Mutations in a nanobody designed against UPF0213 protein JT31_14965

We start from a nanobody modelled with all three CDR loops against its target, the UPF0213 protein JT31_14965 from Gammaproteobacteria. Every structure and outcome here is a computed prediction, and none comes from the bench.

Here is the starting design: EVQLLESGGGLVQPGGSLRLSCAASGFYVGQQVMSWVRQAPGKGPEWVSGISSGERSTWYAASVKGRFTISRDNSKNTLYLQMNSLRAEDTAVYYCARALILNPRSGKYPRGQGTLVTVSS

And here is the target: MTSWYLYLIRCTDNRLYTGITTDVERRFAQHQAGKGAKALRGKGELALVFSQAVGDRSLALRAEYRIKQLSKAEKERLVGGKMPLEDLLASLQGKTR

The predicted pose of the binder on its target:
Amino acid sequence: MTSWYLYLIRCTDNRLYTGITTDVERRFAQHQAGKGAKALRGKGELALVFSQAVGDRSLALRAEYRIKQLSKAEKERLVGGKMPLEDLLASLQGKTR
Amino acid sequence: EVQLLESGGGLVQPGGSLRLSCAASGFYVGQQVMSWVRQAPGKGPEWVSGISSGERSTWYAASVKGRFTISRDNSKNTLYLQMNSLRAEDTAVYYCARALILNPRSGKYPRGQGTLVTVSS
């Protein structure tokens, strides 16, 4: 079974980019080589600052969407380890019964 | 405040082993992408190994794969690099970092002050 990862990349301008992938090392190398997301091209030295397994593609897409709506401050809390991704994932998988 | 303190370096003969430690404060190493980067005298920084947030996905540069093992102990908030079968070309200052940068160029990523490993007869 292929696990999906959520990751965040910090650019030299201090902005955070959120993405998902099944292979973080390969995808990050693509971004660094200018062969990945257009938003990351020409952004200088990229740093992978967060990478964690999420689960299947559907959960990863939902997590990506939710993370992209966070404020910069909230994303910094996630990256800094002050907001566990597990809590967000649990809320996305919340009991509907 | 984030702080990283590398230790465990020293002088070792070729073929020997060392274990480096990186004591972290201000954040939880288990919730961060962490890595080791080294810089040999007169050379640019070289990424060595990385470990993912949360899960135990590990990554290694080709030059060290099979010889080095990255790990962490979340209860001690400490990152480790076990280095076996050391070679002269492994001589460098080793830094731990709160990010993975595959082709480091500037040395301005968040890292500690480093610990020197010298591999020599």
């Amino acid at each position: 079974m292929t696990s999906w990862y959520l990751y965040l990349i910090r650019c030299t301008d201090n902005r955070l980019y959120t993405g998902i992938t099944t292979d973080v090392e390969r995808r990050f190398a693509q971004h660094q080589a200018g062969k990945g997301a257009k938003a990351l091209r020409g952004k200088g030295e990229l740093a992978l600052v967060f990478s964690q397994a999420v689960g299947d593609r559907s959960l990863a897409l939902r997590a990506e969407y939710r993370i992209k709506q966070l404020s910069k401050a909230e994303k910094e809390r996630l990256v800094g380890g002050k907001m566990p991704l597990e809590d967000l994932l649990a809320s996305l998988q919340g009991k509907t019964r | 405040e984030v702080q990283l303190l590398e230790s465990g370096g020293g002088l070792v003969q070729p073929g020997g082993s060392l274990r480096l430690s990186c004591a972290a404060s201000g954040f939880y190493v288990g919730q961060q992408v962490m890595s080791w980067v080294r810089q040999a005298p007169g050379k640019g920084p070289e990424w060595v190994s990385g470990i993912s947030s949360g899960e135990r996905s590990t990554w290694y540069a080709a030059s060290v794969k099979g010889r080095f093992t990255i790990s962490r102990d979340n209860s001690k908030n400490t990152l480790y690099l076990q280095m076996n079968s050391l070679r002269a070309e492994d001589t460098a200052v080793y830094y731990c970092a709160r990010a993975l940068i595959l082709n480091p160029r500037s040395g301005k990523y968040p890292r500690g002050q480093g610990t020197l490993v010298t591999v020599s007869s």

The nanobody sits across a target strand running from A47 to A53. Binder V33, in CDR1, rests on its middle, from L48 to S51. On either side, binder L100 and S53 make backbone hydrogen bonds with target L48 and S51, respectively. Binder W59 and L102 lean on a neighbouring helix that carries target V24, E25, F28 and A29, while binder Q32 bonds to the backbone of target V79.

Each variant is built on the best design so far, the working design, and compared with it. Mutations are always in the binder.

Take Y28T+I101R first. Binder Y28 grazes target G81, and I101 lies against target E45 and A47. The pair is predicted to impair binding, so we keep the starting design. The variant cannot be placed reliably on the target, which leaves no contacts to explain the result.

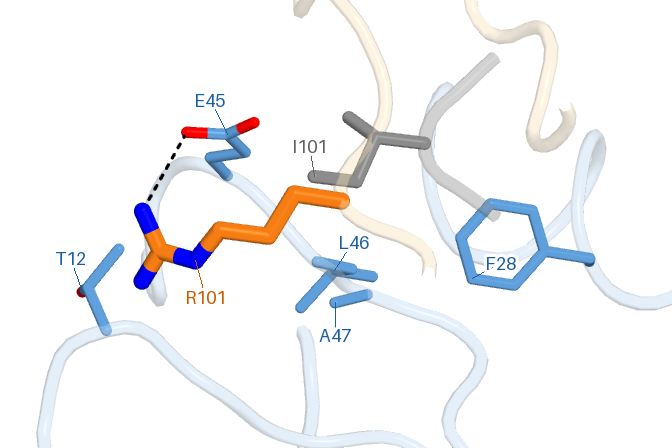
I101R near target F28, E45 and A47, with the old side chain gray, the new one orange and the target blue. Each close-up shows one of several predicted models, with close polar atoms joined by dashes; the description keeps to bonds found in a majority of the models.

In L102M+R105K, the original leucine touches target F28 and A29, and the arginine's backbone bonds to target E45. This is predicted to be tolerated, with no clear gain, and is not carried forward. Methionine meets target E25 and F28, and lysine keeps the backbone bond. Both preserve the character of their position, hydrophobic or positive, which probably explains why so little changes.

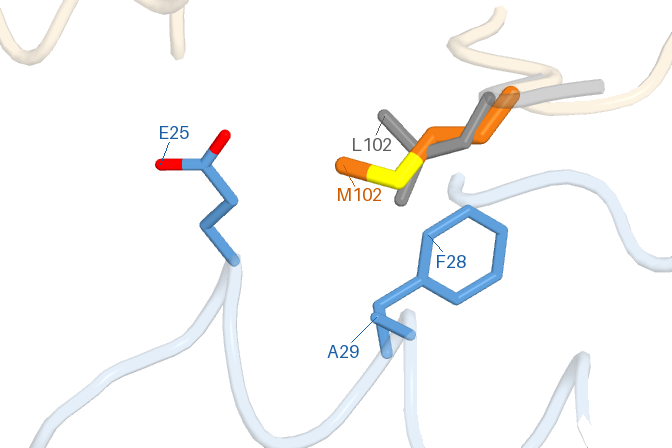
L102M beside target E25, F28 and A29.

Q31W replaces a CDR1 glutamine that only brushes target F50, V79, G81 and P84. It is predicted to improve binding and enters the working design. Tryptophan lies along the target loop from G81 to P84, and its neighbours engage too: binder G26 bonds to target K82, while binder F27 touches target G81 and binder Y28 pairs with that glycine's backbone. A broad ring seems to cover this loop better than a flexible polar chain.

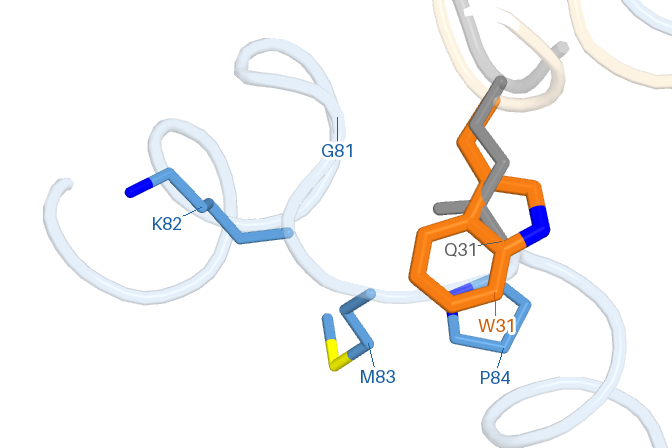
Q31W with target G81, K82, M83 and P84.

W31F+R56G changes that loop-bound tryptophan, along with a CDR2 arginine that has no lasting target contact. The predicted effect is positive, and both mutations are carried forward. Phenylalanine keeps target G81, M83 and P84, although the contacts with target K82 go. Binder G56 has no steady partner either, but adjacent E55 gains a hydrogen bond to the backbone of target A53. Perhaps the smaller ring suffices while glycine lets CDR2 settle; we cannot separate their contributions.

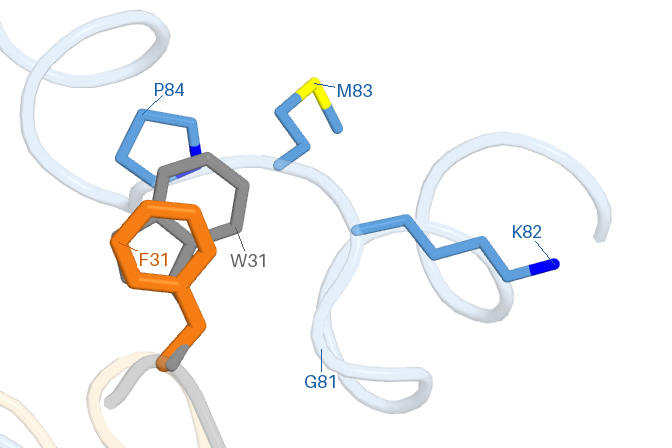
W31F against the target loop from G81 to P84.

With L102F+R105E we return to the leucine on target F28 and A29 and the arginine bonded to target E45. The combination is predicted to be severely damaging. Phenylalanine retains only target F28, and the new glutamate loses the backbone bond and sits close to target E45. Repulsion between the negative charges is a plausible cause, though the rigid ring may also fit poorly.

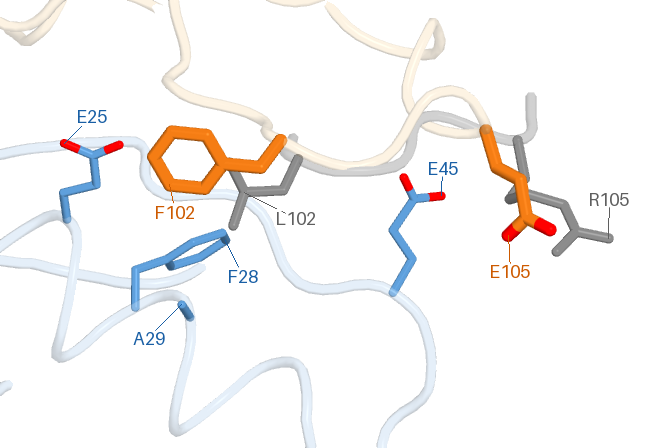
L102F+R105E with target E25, F28, A29 and E45.

W59N alters a CDR2 tryptophan that now spans target V24, E25 and L48. On its own, it is predicted to destabilize the complex greatly. Asparagine reaches only target E25, and binder E55 loses its bond to target A53. The likely lesson is that this position needs a large nonpolar surface to bridge helix and strand.

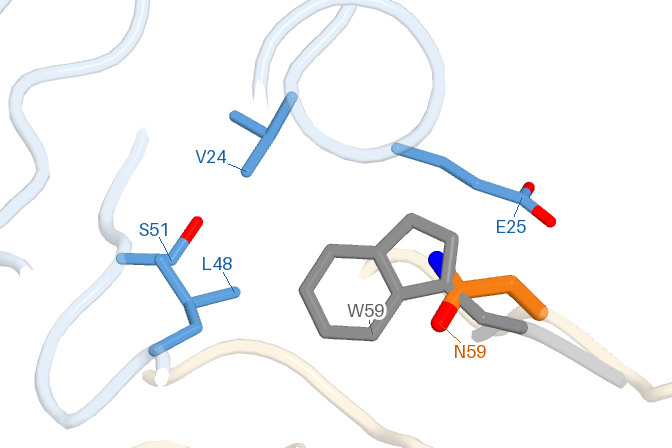
W59N among target V24, E25, L48 and S51.

Now consider S53Y+L100V. The serine hydrogen bonds with target S51 and Q52, while the leucine touches target F28 and L48 and pairs with the latter's backbone. The predicted effect is strongly negative. Valine keeps the leucine's partners, and tyrosine even reaches target E86, but binder V33 loses target L48 and binder E55 loses target A53. The bulky ring may be displacing its neighbours, though valine could share the blame.

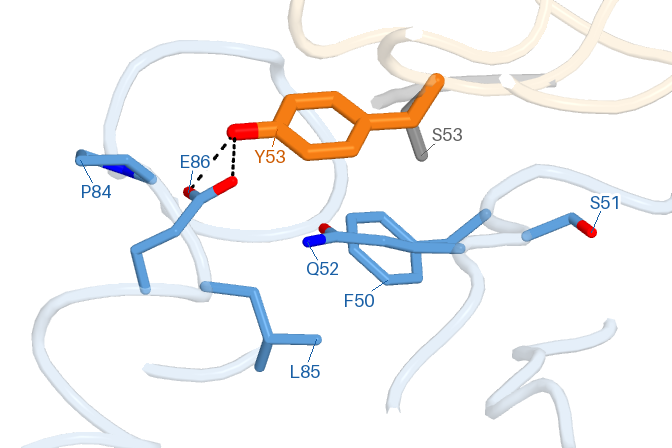
S53Y with nearby target residues, including S51, Q52 and E86.

V33H+L102M changes the valine on target L48 through S51 and the leucine on target F28 and A29. Together they are predicted to impair binding severely, and no dependable arrangement of the complex emerges. Since L102M was tolerated in an earlier pair, suspicion falls on histidine, a larger and more polar residue at the centre of the interface.

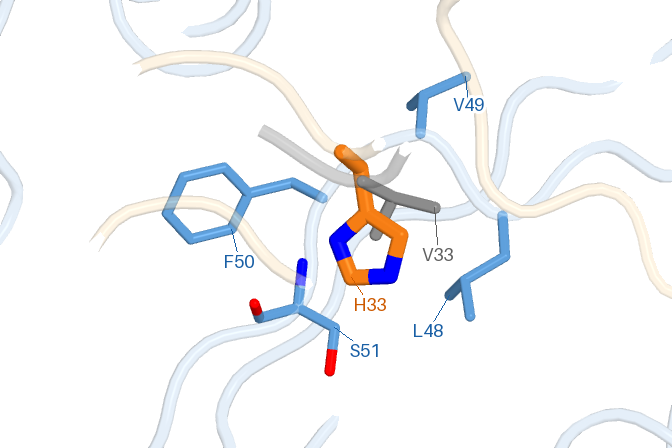
V33H with target L48, V49, F50 and S51.

S53I+S57G removes two CDR2 serines, the first bonded to target S51 and Q52, the second just skimming target Y5. This is predicted to be highly damaging. Isoleucine keeps the backbone pairing and lies against target F50 through Q52, but it has no hydroxyl to offer, and binder E55 again leaves target A53. Glycine makes no lasting contact. Crowding at binder position 53 would account for this, although the pair does not isolate it.

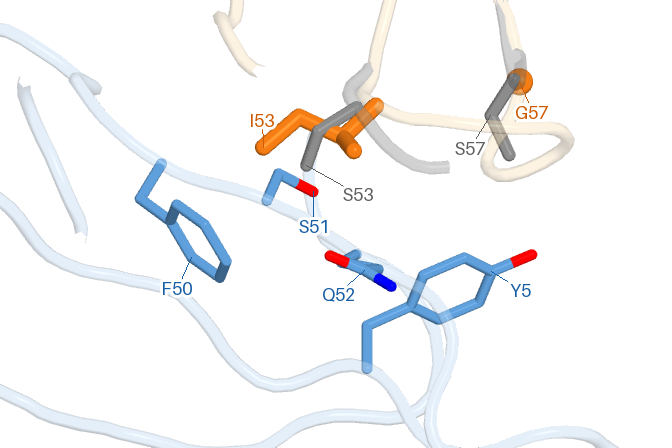
S53I+S57G near target Y5, F50, S51 and Q52.

In G54R+P104A, both original residues make only glancing contact, glycine with target Q52 and proline with target E45. The variant is predicted to destabilize the complex markedly. Alanine remains peripheral, while arginine lies on target Q52 and forms a salt bridge with target E86. Meanwhile, binder F27 and Y28 lose target G81, and binder F31 loses target M83. The new salt bridge apparently cannot make up for a loosened CDR1.

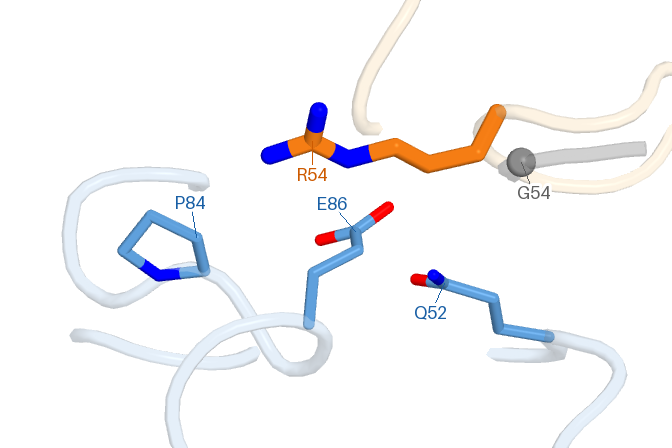
G54R beside target Q52, P84 and E86.

S53L changes only the serine that bonds with target S51 and Q52. Its predicted effect is large and negative. Leucine touches target F50, but the backbone pairing with target S51 is gone, as are CDR1 contacts with target G81 and M83. With no second mutation involved, this is clearer evidence that the position has little room for bulk.

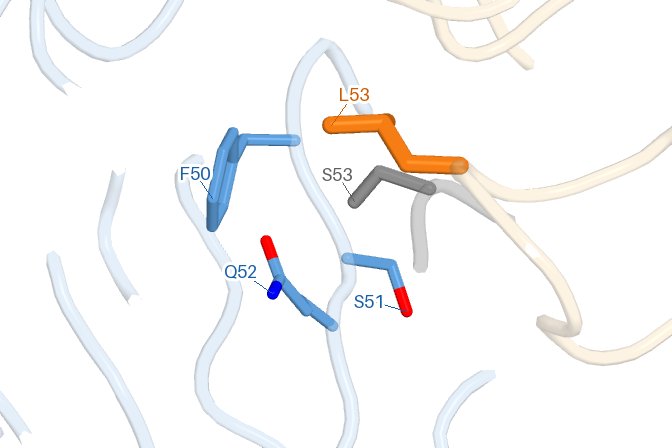
S53L alongside target F50, S51 and Q52.

S53G+L100M takes the same serine together with the leucine on target F28 and L48. The pair is predicted to be advantageous and joins the working design. Glycine gives up the hydroxyl but keeps the backbone pairing with target S51, methionine keeps the leucine's contacts, and the backbone of binder F31 gains a bond to target Q52. Glycine may allow a closer approach, or flexible methionine may fit better, or both.

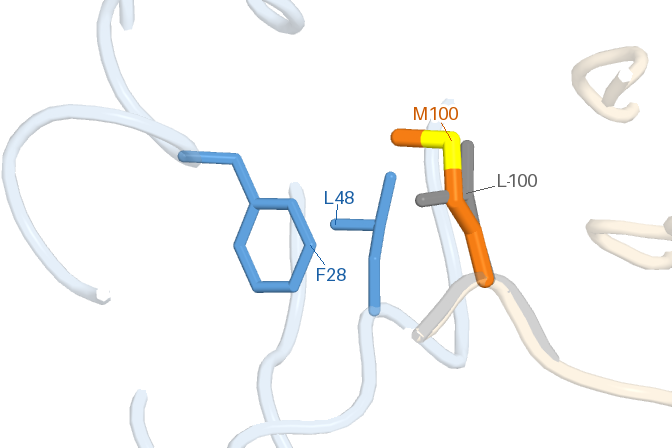
L100M with target F28 and L48.

S57I+M100V replaces the serine at the edge of target Y5 and the new methionine on target F28 and L48. It is predicted to impair binding. Isoleucine settles against target Y5 and valine keeps the methionine's partners, yet binder E55 loses contacts with target Y5, Q52 and A53. Isoleucine may compete with that glutamate for space, and the short valine may fill its site less well.

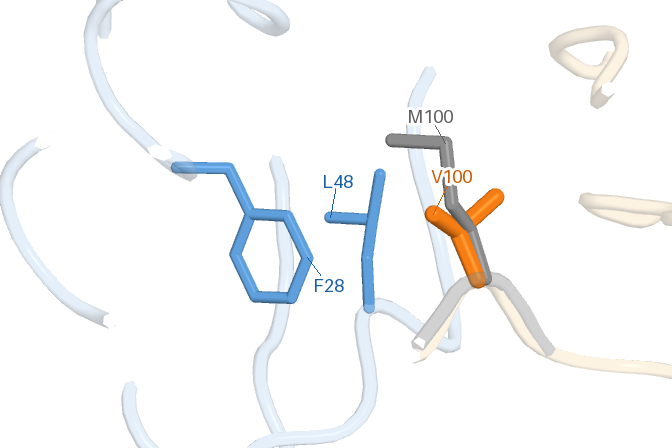
M100V next to target F28 and L48.

Y28G+R98Y involves two residues that hydrogen bond to the target's backbone, the tyrosine through its own backbone to G81 and the arginine to G80. Here the predicted effect is negative. Neither replacement holds a steady contact, and binder F31 loses target Q52, M83 and P84. Glycine could make the same backbone bond in principle, so it may leave CDR1 too mobile, while the lost arginine bond could matter as well.

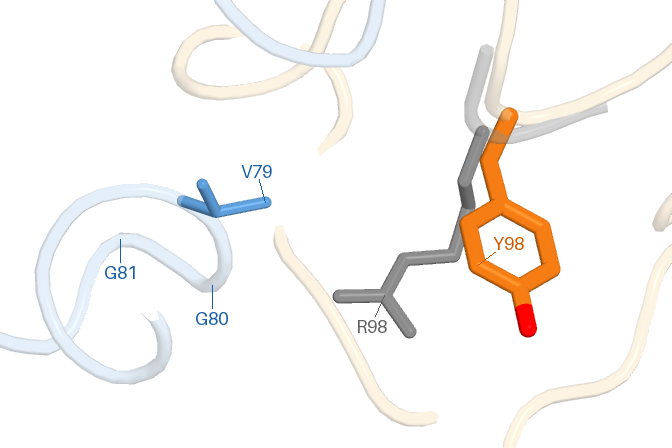
R98Y near target V79, G80 and G81.

V33F changes just the central valine, which rests on target L48 through S51. It is predicted to be very damaging. The ring still touches target L48, F50 and S51, but no longer V49, and binder F31 and E55 both lose contacts with target Q52. Being hydrophobic is apparently not enough: a large residue here probably props the surfaces apart.

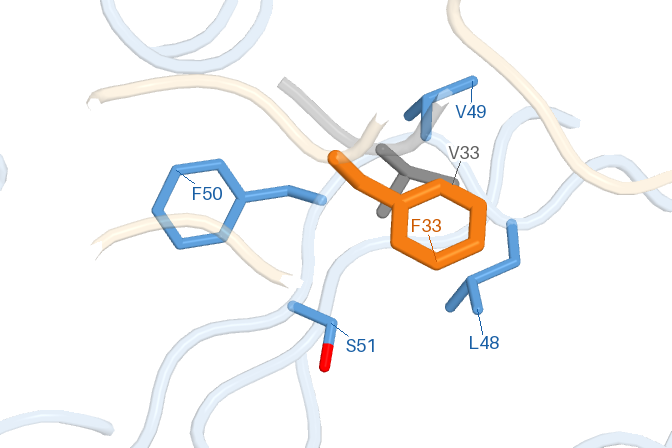
V33F on the target strand from L48 to S51.

In F31L+V33H, that valine changes along with the phenylalanine that covers target G81, M83 and P84 and bonds to target Q52. The mutations are predicted to destabilize the complex severely. The variant's placement is too uncertain for us to read contacts or judge the leucine separately, but the result agrees with the other ring substitutions at binder position 33.

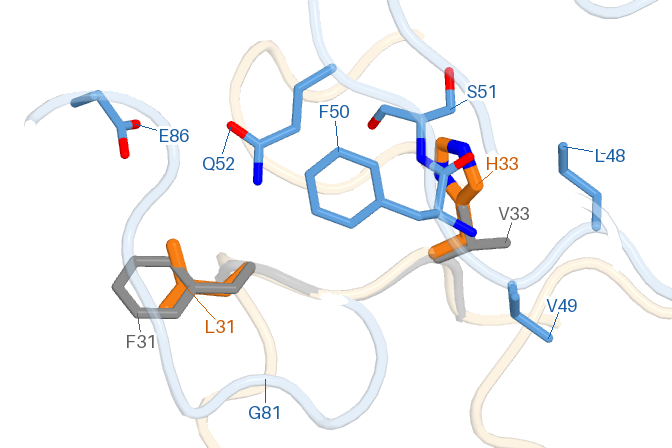
F31L+V33H laid onto the earlier design's pose, with target L48 through Q52, G81 and E86.

F27N+L102Y replaces a phenylalanine lightly touching target G80 and G81, and the leucine on target F28 and A29. It is predicted to impair binding sharply. Tyrosine keeps the leucine's partners and adds a bond to the backbone of target E25, while asparagine merely grazes target K82. However, binder F31 loses target Q52 and M83, and binder Q32 loses target V79. Either mutation might be unsettling CDR1.

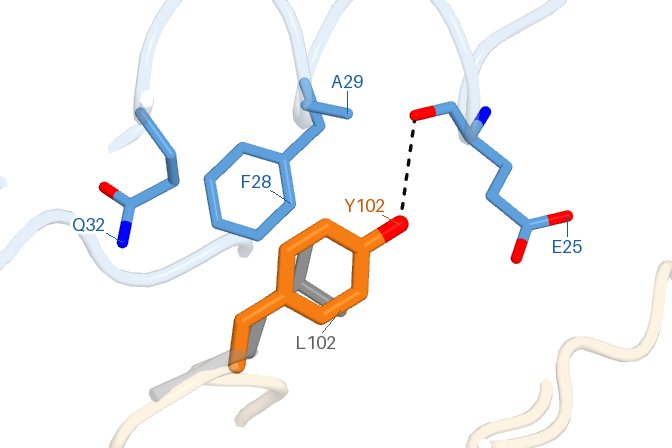
L102Y against target E25, F28, A29 and Q32.

G53S+A99W alters the glycine paired with target S51 and an alanine in faint contact with target A47 through V49. The predicted effect is strongly negative. Serine regains its extra bond to target S51 and tryptophan lies on target A47 and V49, but binder F31 and E55 lose contacts with target Q52. Since earlier working designs accommodated serine, the bulky tryptophan is the likelier main cause.

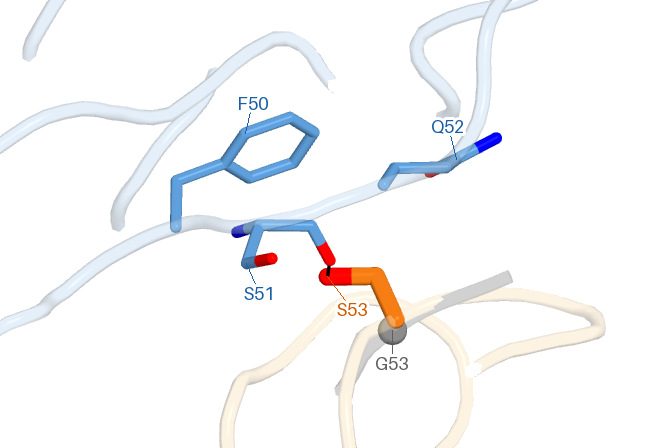
G53S with target F50, S51 and Q52.

The best design overall therefore carries Q31F+S53G+R56G+L100M relative to the start. It is predicted to bind far better than the starting design, and its interface is modelled with confidence.

Its sequence is: EVQLLESGGGLVQPGGSLRLSCAASGFYVGFQVMSWVRQAPGKGPEWVSGISGGEGSTWYAASVKGRFTISRDNSKNTLYLQMNSLRAEDTAVYYCARAMILNPRSGKYPRGQGTLVTVSS

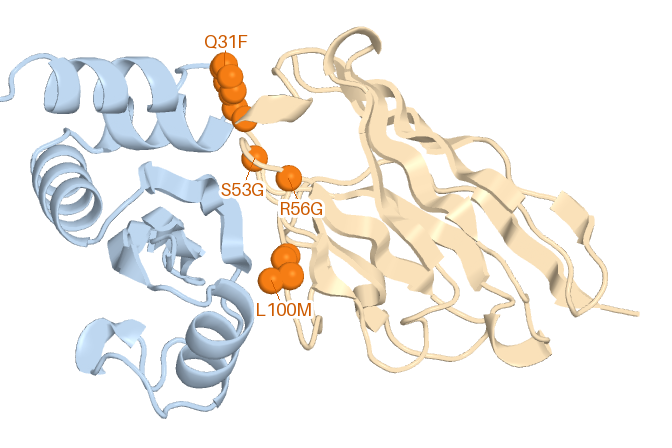
The whole final complex, with the target pale blue, the binder pale orange and the side chains that differ from the start as orange spheres.

So what does this target want from a binder? The predictions favor a close fit along its strand, with backbone hydrogen bonds from binder positions 53 and 100 to target S51 and L48. That means a compact valine at binder position 33 and glycine or serine at 53, with the best design combining glycines at 53 and 56 with methionine at 100. Around this centre they favor broader nonpolar side chains: an aromatic ring at binder position 31 for the target loop from G81 to P84, tryptophan at 59 between helix and strand, and leucine or methionine at 102 against target F28. The best design also keeps hydrogen bonds from binder Y28, Q32, E55 and R98 to the target's backbone.

The predictions argue most directly against bulk at binder positions 33 and 53 and a small polar residue at 59. From paired mutations, they also suggest avoiding large residues at binder positions 54 and 99, valine at 100, rings at 102 and a negative charge beside target E45. A new contact is favored mainly when the rest of the interface stays seated.